# Fitting a minibinder to a sulfotransferase

This site poses a problem of mixed chemistry: a binder has to accommodate charged side chains, hydroxyl groups and histidines while also covering prolines and aromatic rings. The target is a sulfotransferase family protein, and the binder is a 64-residue minibinder with two helices joined by a loop. Every structure and binding effect described here is computed, not measured.

Target sequence: MTRPLRLSVWSGPRNVSTALMYSFRERADTTVVDEPLYGHYLRVSGAPHPGRDEVLASMDTDGERVVREVLLGDYAAPVVMFKNMAHHLVGLERAFLGELTNVLLTRDPYDMLPSLAQRLPEPTLRDTGLTEQVALLEFVLERGQEPVVIDAKALLQDPEGVLRAVCRRLGLPFDPAMLAWPAGPKPEDGVWARHWYANVHRSSTFAPYTPKADPLPAHLTPLLEVCAPLYERLAAYAVSPER

Starting binder: QKMSSEEMKEMRKKMFKENYSMFLWYYMDNDDDGEIDDEDFEEQFKLFKEEFMKMMEEMMEAMQ

This is the structural model for those sequences.
Amino acid sequence: MTRPLRLSVWSGPRNVSTALMYSFRERADTTVVDEPLYGHYLRVSGAPHPGRDEVLASMDTDGERVVREVLLGDYAAPVVMFKNMAHHLVGLERAFLGELTNVLLTRDPYDMLPSLAQRLPEPTLRDTGLTEQVALLEFVLERGQEPVVIDAKALLQDPEGVLRAVCRRLGLPFDPAMLAWPAGPKPEDGVWARHWYANVHRSSTFAPYTPKADPLPAHLTPLLEVCAPLYERLAAYAVSPER
Amino acid sequence: QKMSSEEMKEMRKKMFKENYSMFLWYYMDNDDDGEIDDEDFEEQFKLFKEEFMKMMEEMMEAMQ
């Protein structure tokens, strides 16, 4: 059995990471794994998420064992794609990231912050996840890897063009099957999907990008100014759509 | 050593804000730039609050 290409996709809020997992799932050469470190994260952090007991009962909560046996494990498919979150790395040594092909999914804070503020009116830089994404980018760059970055706006504006560019960077053929998936739950979904995936379960394609009609609320301007250079650092590595 | 009532209140507030932020992160990751379903969000937020209260009770018991 040849060693798979191990893709790890790291995301933050409003980044469409589950839709991207469903896209990759449609490739005949790819298996997907939904957030294998989530049980470890819930155990270590105590985070009071809906469905927490079900996750803890059903997943391996030993993060080092999950790294060894799942993230670095063997797969029959030539590609395995992990949907991951950087904050799930709590308490883990990060050297194993060098064994993964890292993909970062990021979002322009001009689009993200108004949505975040609807439910968190006074967001902070920590609430954006951008510092964690930049830290991950710099960690893998220091270890000689240039990660693939996907800008969520660009992906939604031109899914085919962005996915072609991503596949080229990954050494994979583009597969038009990636542009659509059946609606509904997937066998690969974590047990938490009934709490989090209602919207994406109704989808069958990437949602069309909708530009923001209103200006950024004035109270968010200082946060945007802090976020912008962090986003620009990530965006410097973003793929440009191909046609 | 036991914390004052005011220190407990401030800790609870800080913990709620931090945990709510991470809950919201998780919830919104799957929104695909569509509109948030208010009914679904309120259902999950209610469950989050129940889990948060359970966490606080367990923490209080461990401090005794």

Each round mutates the best design so far, and mutations carry forward only where stated.

## Round 1

In the binder's first helix, asparagine 30 to tyrosine replaces a residue that hydrogen-bonds to target Thr18 and rests against Tyr197. Predicted binding is reduced.

The tyrosine finds no stable partner, and binder Asp33 loses its salt bridge to target Arg107. The ring is probably too bulky for this polar spot.

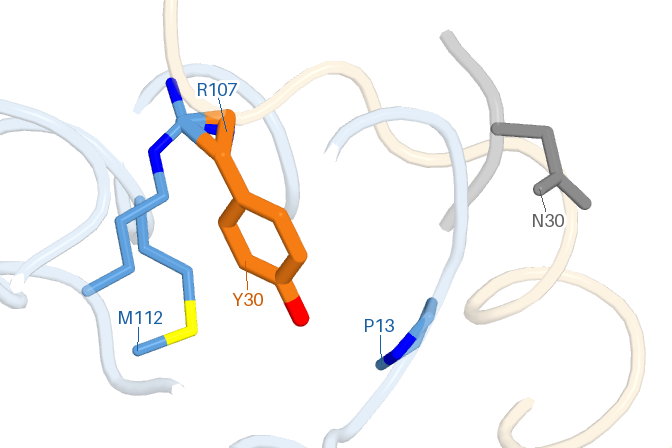
Asparagine 30 (gray) to tyrosine (orange), with target Pro13, Arg107 and Met112 in blue and the old binder overlaid on the new pose. Only one of the repeated predictions is pictured each time, with dashes for its possible hydrogen bonds; a bond that most other predictions lack is treated as absent in the text.

## Round 2

Next door, the mutation is aspartate 29 to threonine. The aspartate hydrogen-bonds to target Ser11 and Ser17, pairs with Lys83, touches Met85 and lies near the like-charged Glu35. The variant underperforms in silico.

Threonine retains only the Met85 contact, and binder Asn30 lets go of target Thr18. A short, neutral side chain apparently cannot sustain the carboxylate's network.

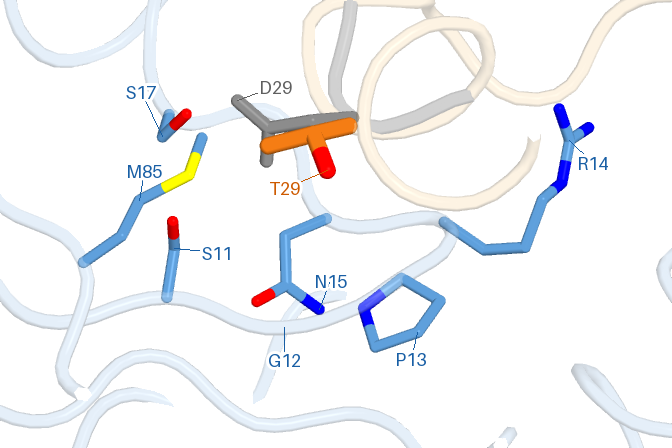
Aspartate 29 to threonine, with target Ser11, Ser17 and Met85.

## Round 3

Lysine 17 to arginine alters a first-helix residue that only grazes target Glu122 and Thr124. Predicted binding is improved, making this the best design so far.

Arginine lies against target Leu120, hydrogen-bonds to the Glu122 backbone and forms a salt bridge with Asp127. Since the charge stays the same, the benefit likely comes from the reach and hydrogen-bond donors of its flat guanidinium group.

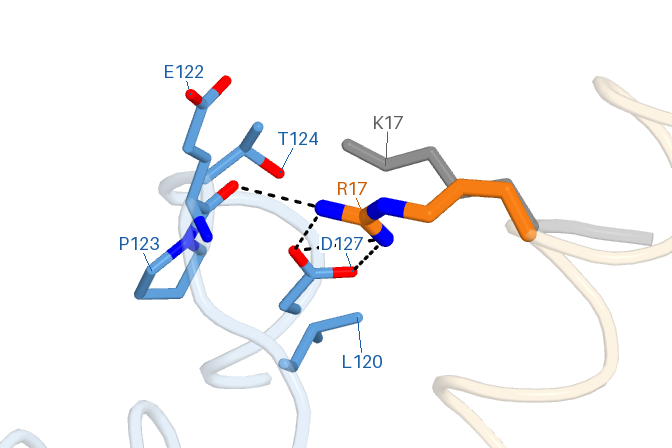
Lysine 17 to arginine, with target Leu120, Glu122 and Asp127.

## Round 4

In the second helix, glutamine 44 to asparagine shortens a side chain that touches and hydrogen-bonds to target His195. The result is a large predicted loss.

Asparagine still touches His195 but bonds to its backbone instead. Binder Asp29 loses its bond to target Ser11, while binder Asp33 gains a salt bridge to target Arg14. Shorter reach may strain the fit, though these shifts hardly explain so large an effect.

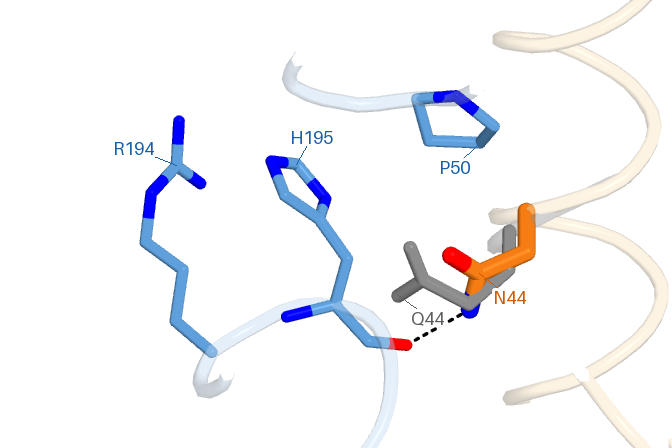
Glutamine 44 to asparagine, with target Pro50, Arg194 and His195.

## Round 5

Leucine 24 to phenylalanine enlarges a first-helix residue nestled against target Leu116, Arg119 and Leu120. Predicted binding is essentially unchanged, so leucine stays.

The ring meets the same partners, and binder Ile36 picks up target Gln118. This patch seems to accept either hydrophobic shape.

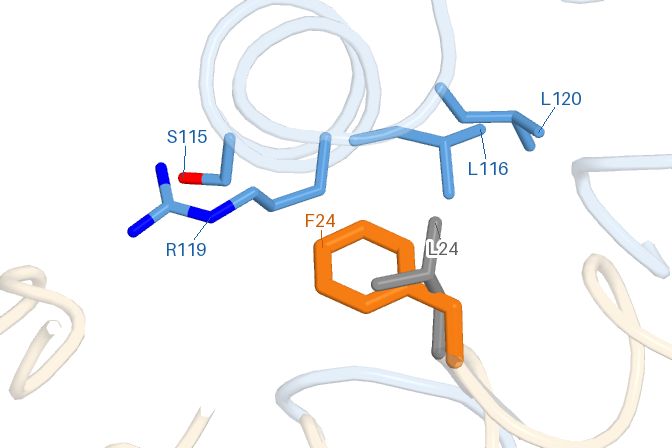
Leucine 24 to phenylalanine, with target Leu116, Arg119 and Leu120.

## Round 6

Phenylalanine 48 to asparagine changes a second-helix residue that covers target Pro48 and Pro50. Predicted binding is far weaker.

The binder can no longer be placed reliably, so its new contacts are unknown. Proline rings pair well with aromatic faces, and a small polar amide is probably a poor substitute.

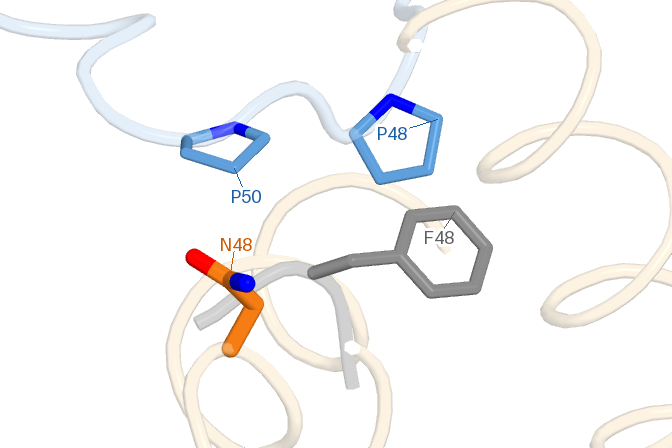
Phenylalanine 48 to asparagine, overlaid on the earlier pose beside target Pro48 and Pro50.

## Round 7

This round combines arginine 17 to lysine, tyrosine 26 to glutamate, isoleucine 36 to methionine and glutamine 44 to leucine. On the target, the arginine engages Leu120, Glu122 and Asp127, the loop isoleucine touches Arg119, and the glutamine bonds to His195. The first-helix tyrosine sits among target Tyr38, His49, Met85 and Trp196, hydrogen-bonding to His87 and His88. The set is predicted to be very harmful.

No trustworthy pose emerges. Putting a carboxylate in the tyrosine's largely aromatic pocket is a plausible cause, as is giving up Arg17, but the blame cannot be divided.

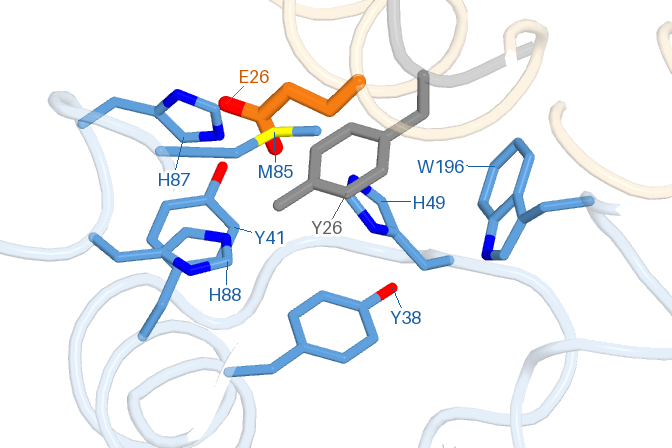
Tyrosine 26 to glutamate, overlaid on the earlier pose among target Tyr38, His87, His88 and Trp196.

## Round 8

The mutations are isoleucine 36 to lysine, phenylalanine 48 to isoleucine, glutamate 51 to arginine and methionine 55 to isoleucine. Binder Ile36 touches target Arg119. The others line the second helix against target Pro48, with the phenylalanine also on Pro50 and the glutamate near Asp53. This variant underperforms badly in silico.

The pose shifts. Binder Lys36 has no lasting partner, Ile48 meets target Pro50 and Trp196, the new arginine meets Pro50, and binder Ile55 stays on target Pro48. Binder Asp38 and Gln44 lose target Arg119 and His195, respectively. Reshaping the proline-facing surface may displace the helix, though no mutation is isolated.

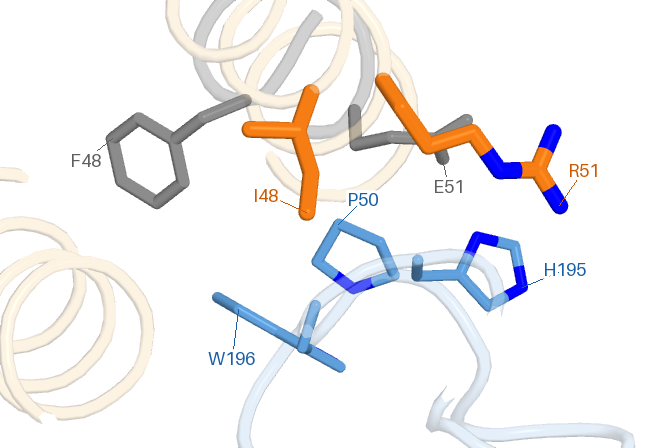
Glutamate 51 to arginine and phenylalanine 48 to isoleucine near target Pro50, His195 and Trp196, with the old binder overlaid on the new pose.

## Round 9

Tyrosine 26 to arginine comes with methionine 28 to aspartate, asparagine 30 to aspartate and glutamine 44 to leucine. The tyrosine fills its aromatic pocket, the methionine touches target Arg14, Ser115 and Leu116, and the amides bond to target Thr18 and His195, respectively. Together the mutations are predicted to be harmless, but they are not kept.

Binder Arg26, Asp28 and Asp30 form salt bridges with target Glu35, Arg14 and Lys83, respectively. The arginine still touches target Tyr38 and Trp196, although it approaches the like-charged Lys83, and the Thr18 bond survives. Binder Leu44 lies against target Pro50, His195 and Trp196. The new charge pairs may offset lost packing and hydrogen bonds.

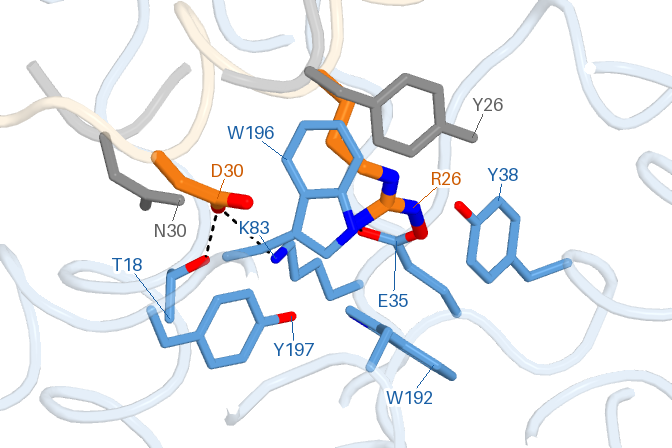
Tyrosine 26 to arginine and asparagine 30 to aspartate, with target Thr18, Glu35, Tyr38 and Lys83.

## Round 10

Here arginine 17 to lysine joins tryptophan 25 to glutamine, glutamine 44 to asparagine and methionine 55 to lysine. On the target, the arginine holds Leu120, Glu122 and Asp127, the first-helix tryptophan covers Gly12, Pro13 and His87, the glutamine meets His195, and the methionine meets Pro48. Predicted binding is weaker.

Binder Lys17 makes only glancing contact, while Gln25 touches target Pro13 and bonds to the Asp127 backbone. Binder Asn44 bonds to target His195, and binder Lys55 to the backbone of target Gly46. Rounds 3 and 4 make positions 17 and 44 likely contributors, but it is unclear why this set costs less than Asn44 alone.

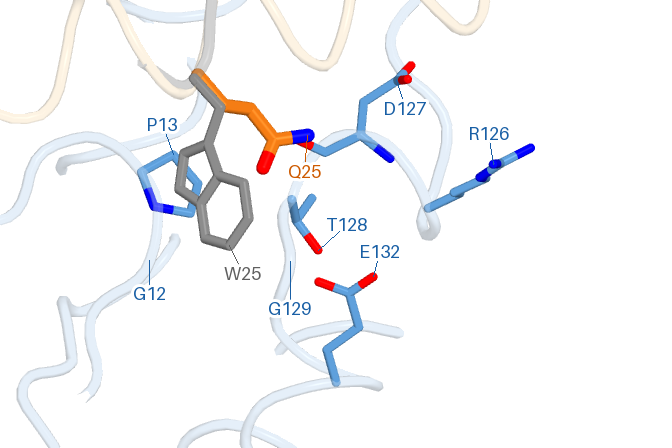
Tryptophan 25 to glutamine, with target Gly12, Pro13 and Asp127.

## Round 11

Aspartate 29 to asparagine puts an amide in place of the carboxylate bonded to target Ser11 and Ser17. Predicted binding is sharply reduced.

The variant has no dependable placement. Because the size hardly changes, the site probably favors the negative charge, or oxygens that can both accept hydrogen bonds.

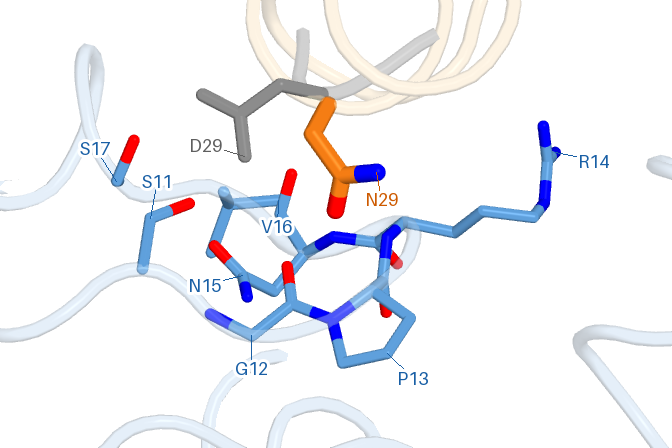
Aspartate 29 to asparagine, overlaid on the earlier pose beside target Ser11 through Ser17.

## Round 12

Phenylalanine 52 to aspartate changes a second-helix residue resting on target Pro48. A large predicted loss follows.

The pose is too uncertain to read contacts from. The likely cost is trading a nonpolar cover for the proline for a charge that prefers water.

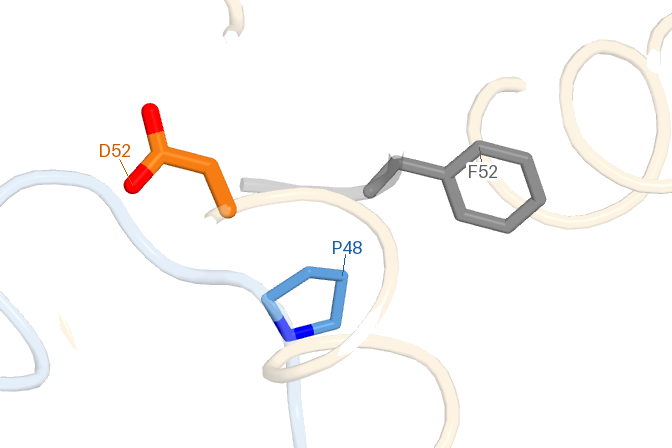
Phenylalanine 52 to aspartate, overlaid on the earlier pose beside target Pro48.

## Round 13

Aspartate 29 to isoleucine revisits the partner of target Ser11 and Ser17. The mutation is predicted to be harmful.

Isoleucine merely brushes target Arg14 and Asn15, and binder Asn30 loses its bond to target Thr18. As with threonine and asparagine, the missing carboxylate is the likeliest explanation.

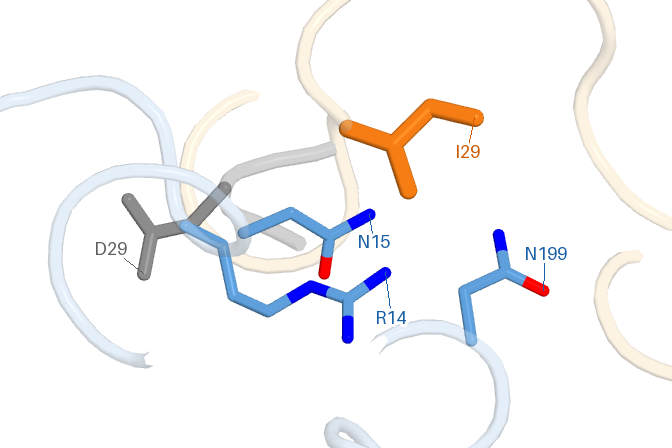
Aspartate 29 to isoleucine near target Arg14, Asn15 and Asn199, with the old binder overlaid on the new pose.

## Round 14

Asparagine 30 to serine shortens the side chain bonded to target Thr18. This design underperforms in silico.

Serine only skims target Asn15, Trp196 and Asn199. It is probably too short to reach Thr18, as both asparagine and aspartate do.

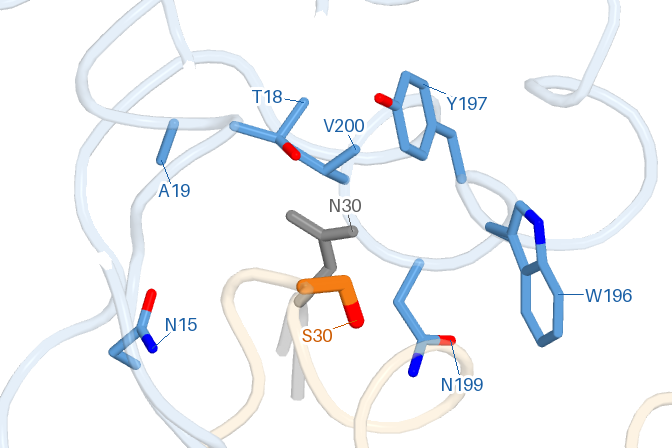
Asparagine 30 to serine, with target Asn15, Thr18, Trp196 and Asn199.

## Round 15

Tyrosine 27 to methionine is combined with aspartate 31 to asparagine, aspartate 33 to glycine and glutamine 44 to glutamate. The first-helix tyrosine leans on target Trp196, and the glutamine bonds to target His195. In the binder's loop, Asp31 pairs with target Arg14, while Asp33 has no consistent partner. The variant outperforms the best design so far in silico and replaces it.

Methionine and glutamate keep their predecessors' contacts, and the new loop residues scarcely reach the target. Binder Asp40 gains a salt bridge to target Arg202, while the Arg14 bridge disappears and binder Trp25 leaves target His87. Glycine might relax the loop, but the contacts do not clearly explain the gain, and no single mutation can take credit.

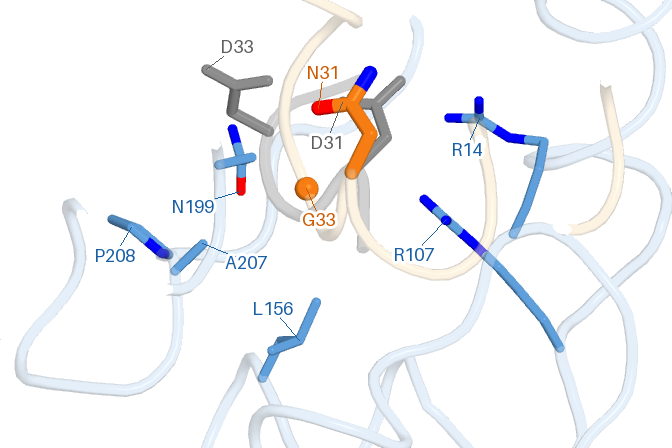
Aspartate 31 to asparagine and aspartate 33 to glycine, with target Arg14, Arg107 and Asn199.

## What this target wants

The best design overall combines the mutations of rounds 3 and 15, and its predicted binding is far stronger than that of the starting binder.

Final binder: QKMSSEEMKEMRKKMFRENYSMFLWYMMDNNDGGEIDDEDFEEEFKLFKEEFMKMMEEMMEAMQ

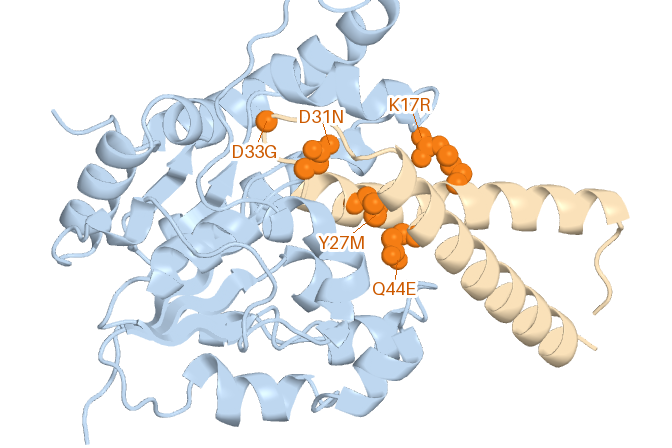
The final complex, with the target pale blue, the binder pale orange and side chains that differ from the start as orange spheres.

On the binder's first helix, the predictions favor precise polar contacts: arginine at 17 for target Glu122 and Asp127, aspartate at 29 for the region around target Ser17, and asparagine, or possibly aspartate, at 30 for target Thr18. Position 24 accepts leucine or phenylalanine. Tyrosine suits the pocket at 26, where arginine is tolerated in one combination.

On the second helix, they favor phenylalanines at 48 and 52 over the target's Pro48 and Pro50 patch, and glutamine or glutamate at 44 to reach target His195. Leucine there is tolerated in one combination.

The changes they disfavor are removing the carboxylate at 29, making 30 much larger or smaller, shortening 44 to asparagine, and replacing the proline-facing phenylalanines with small polar side chains.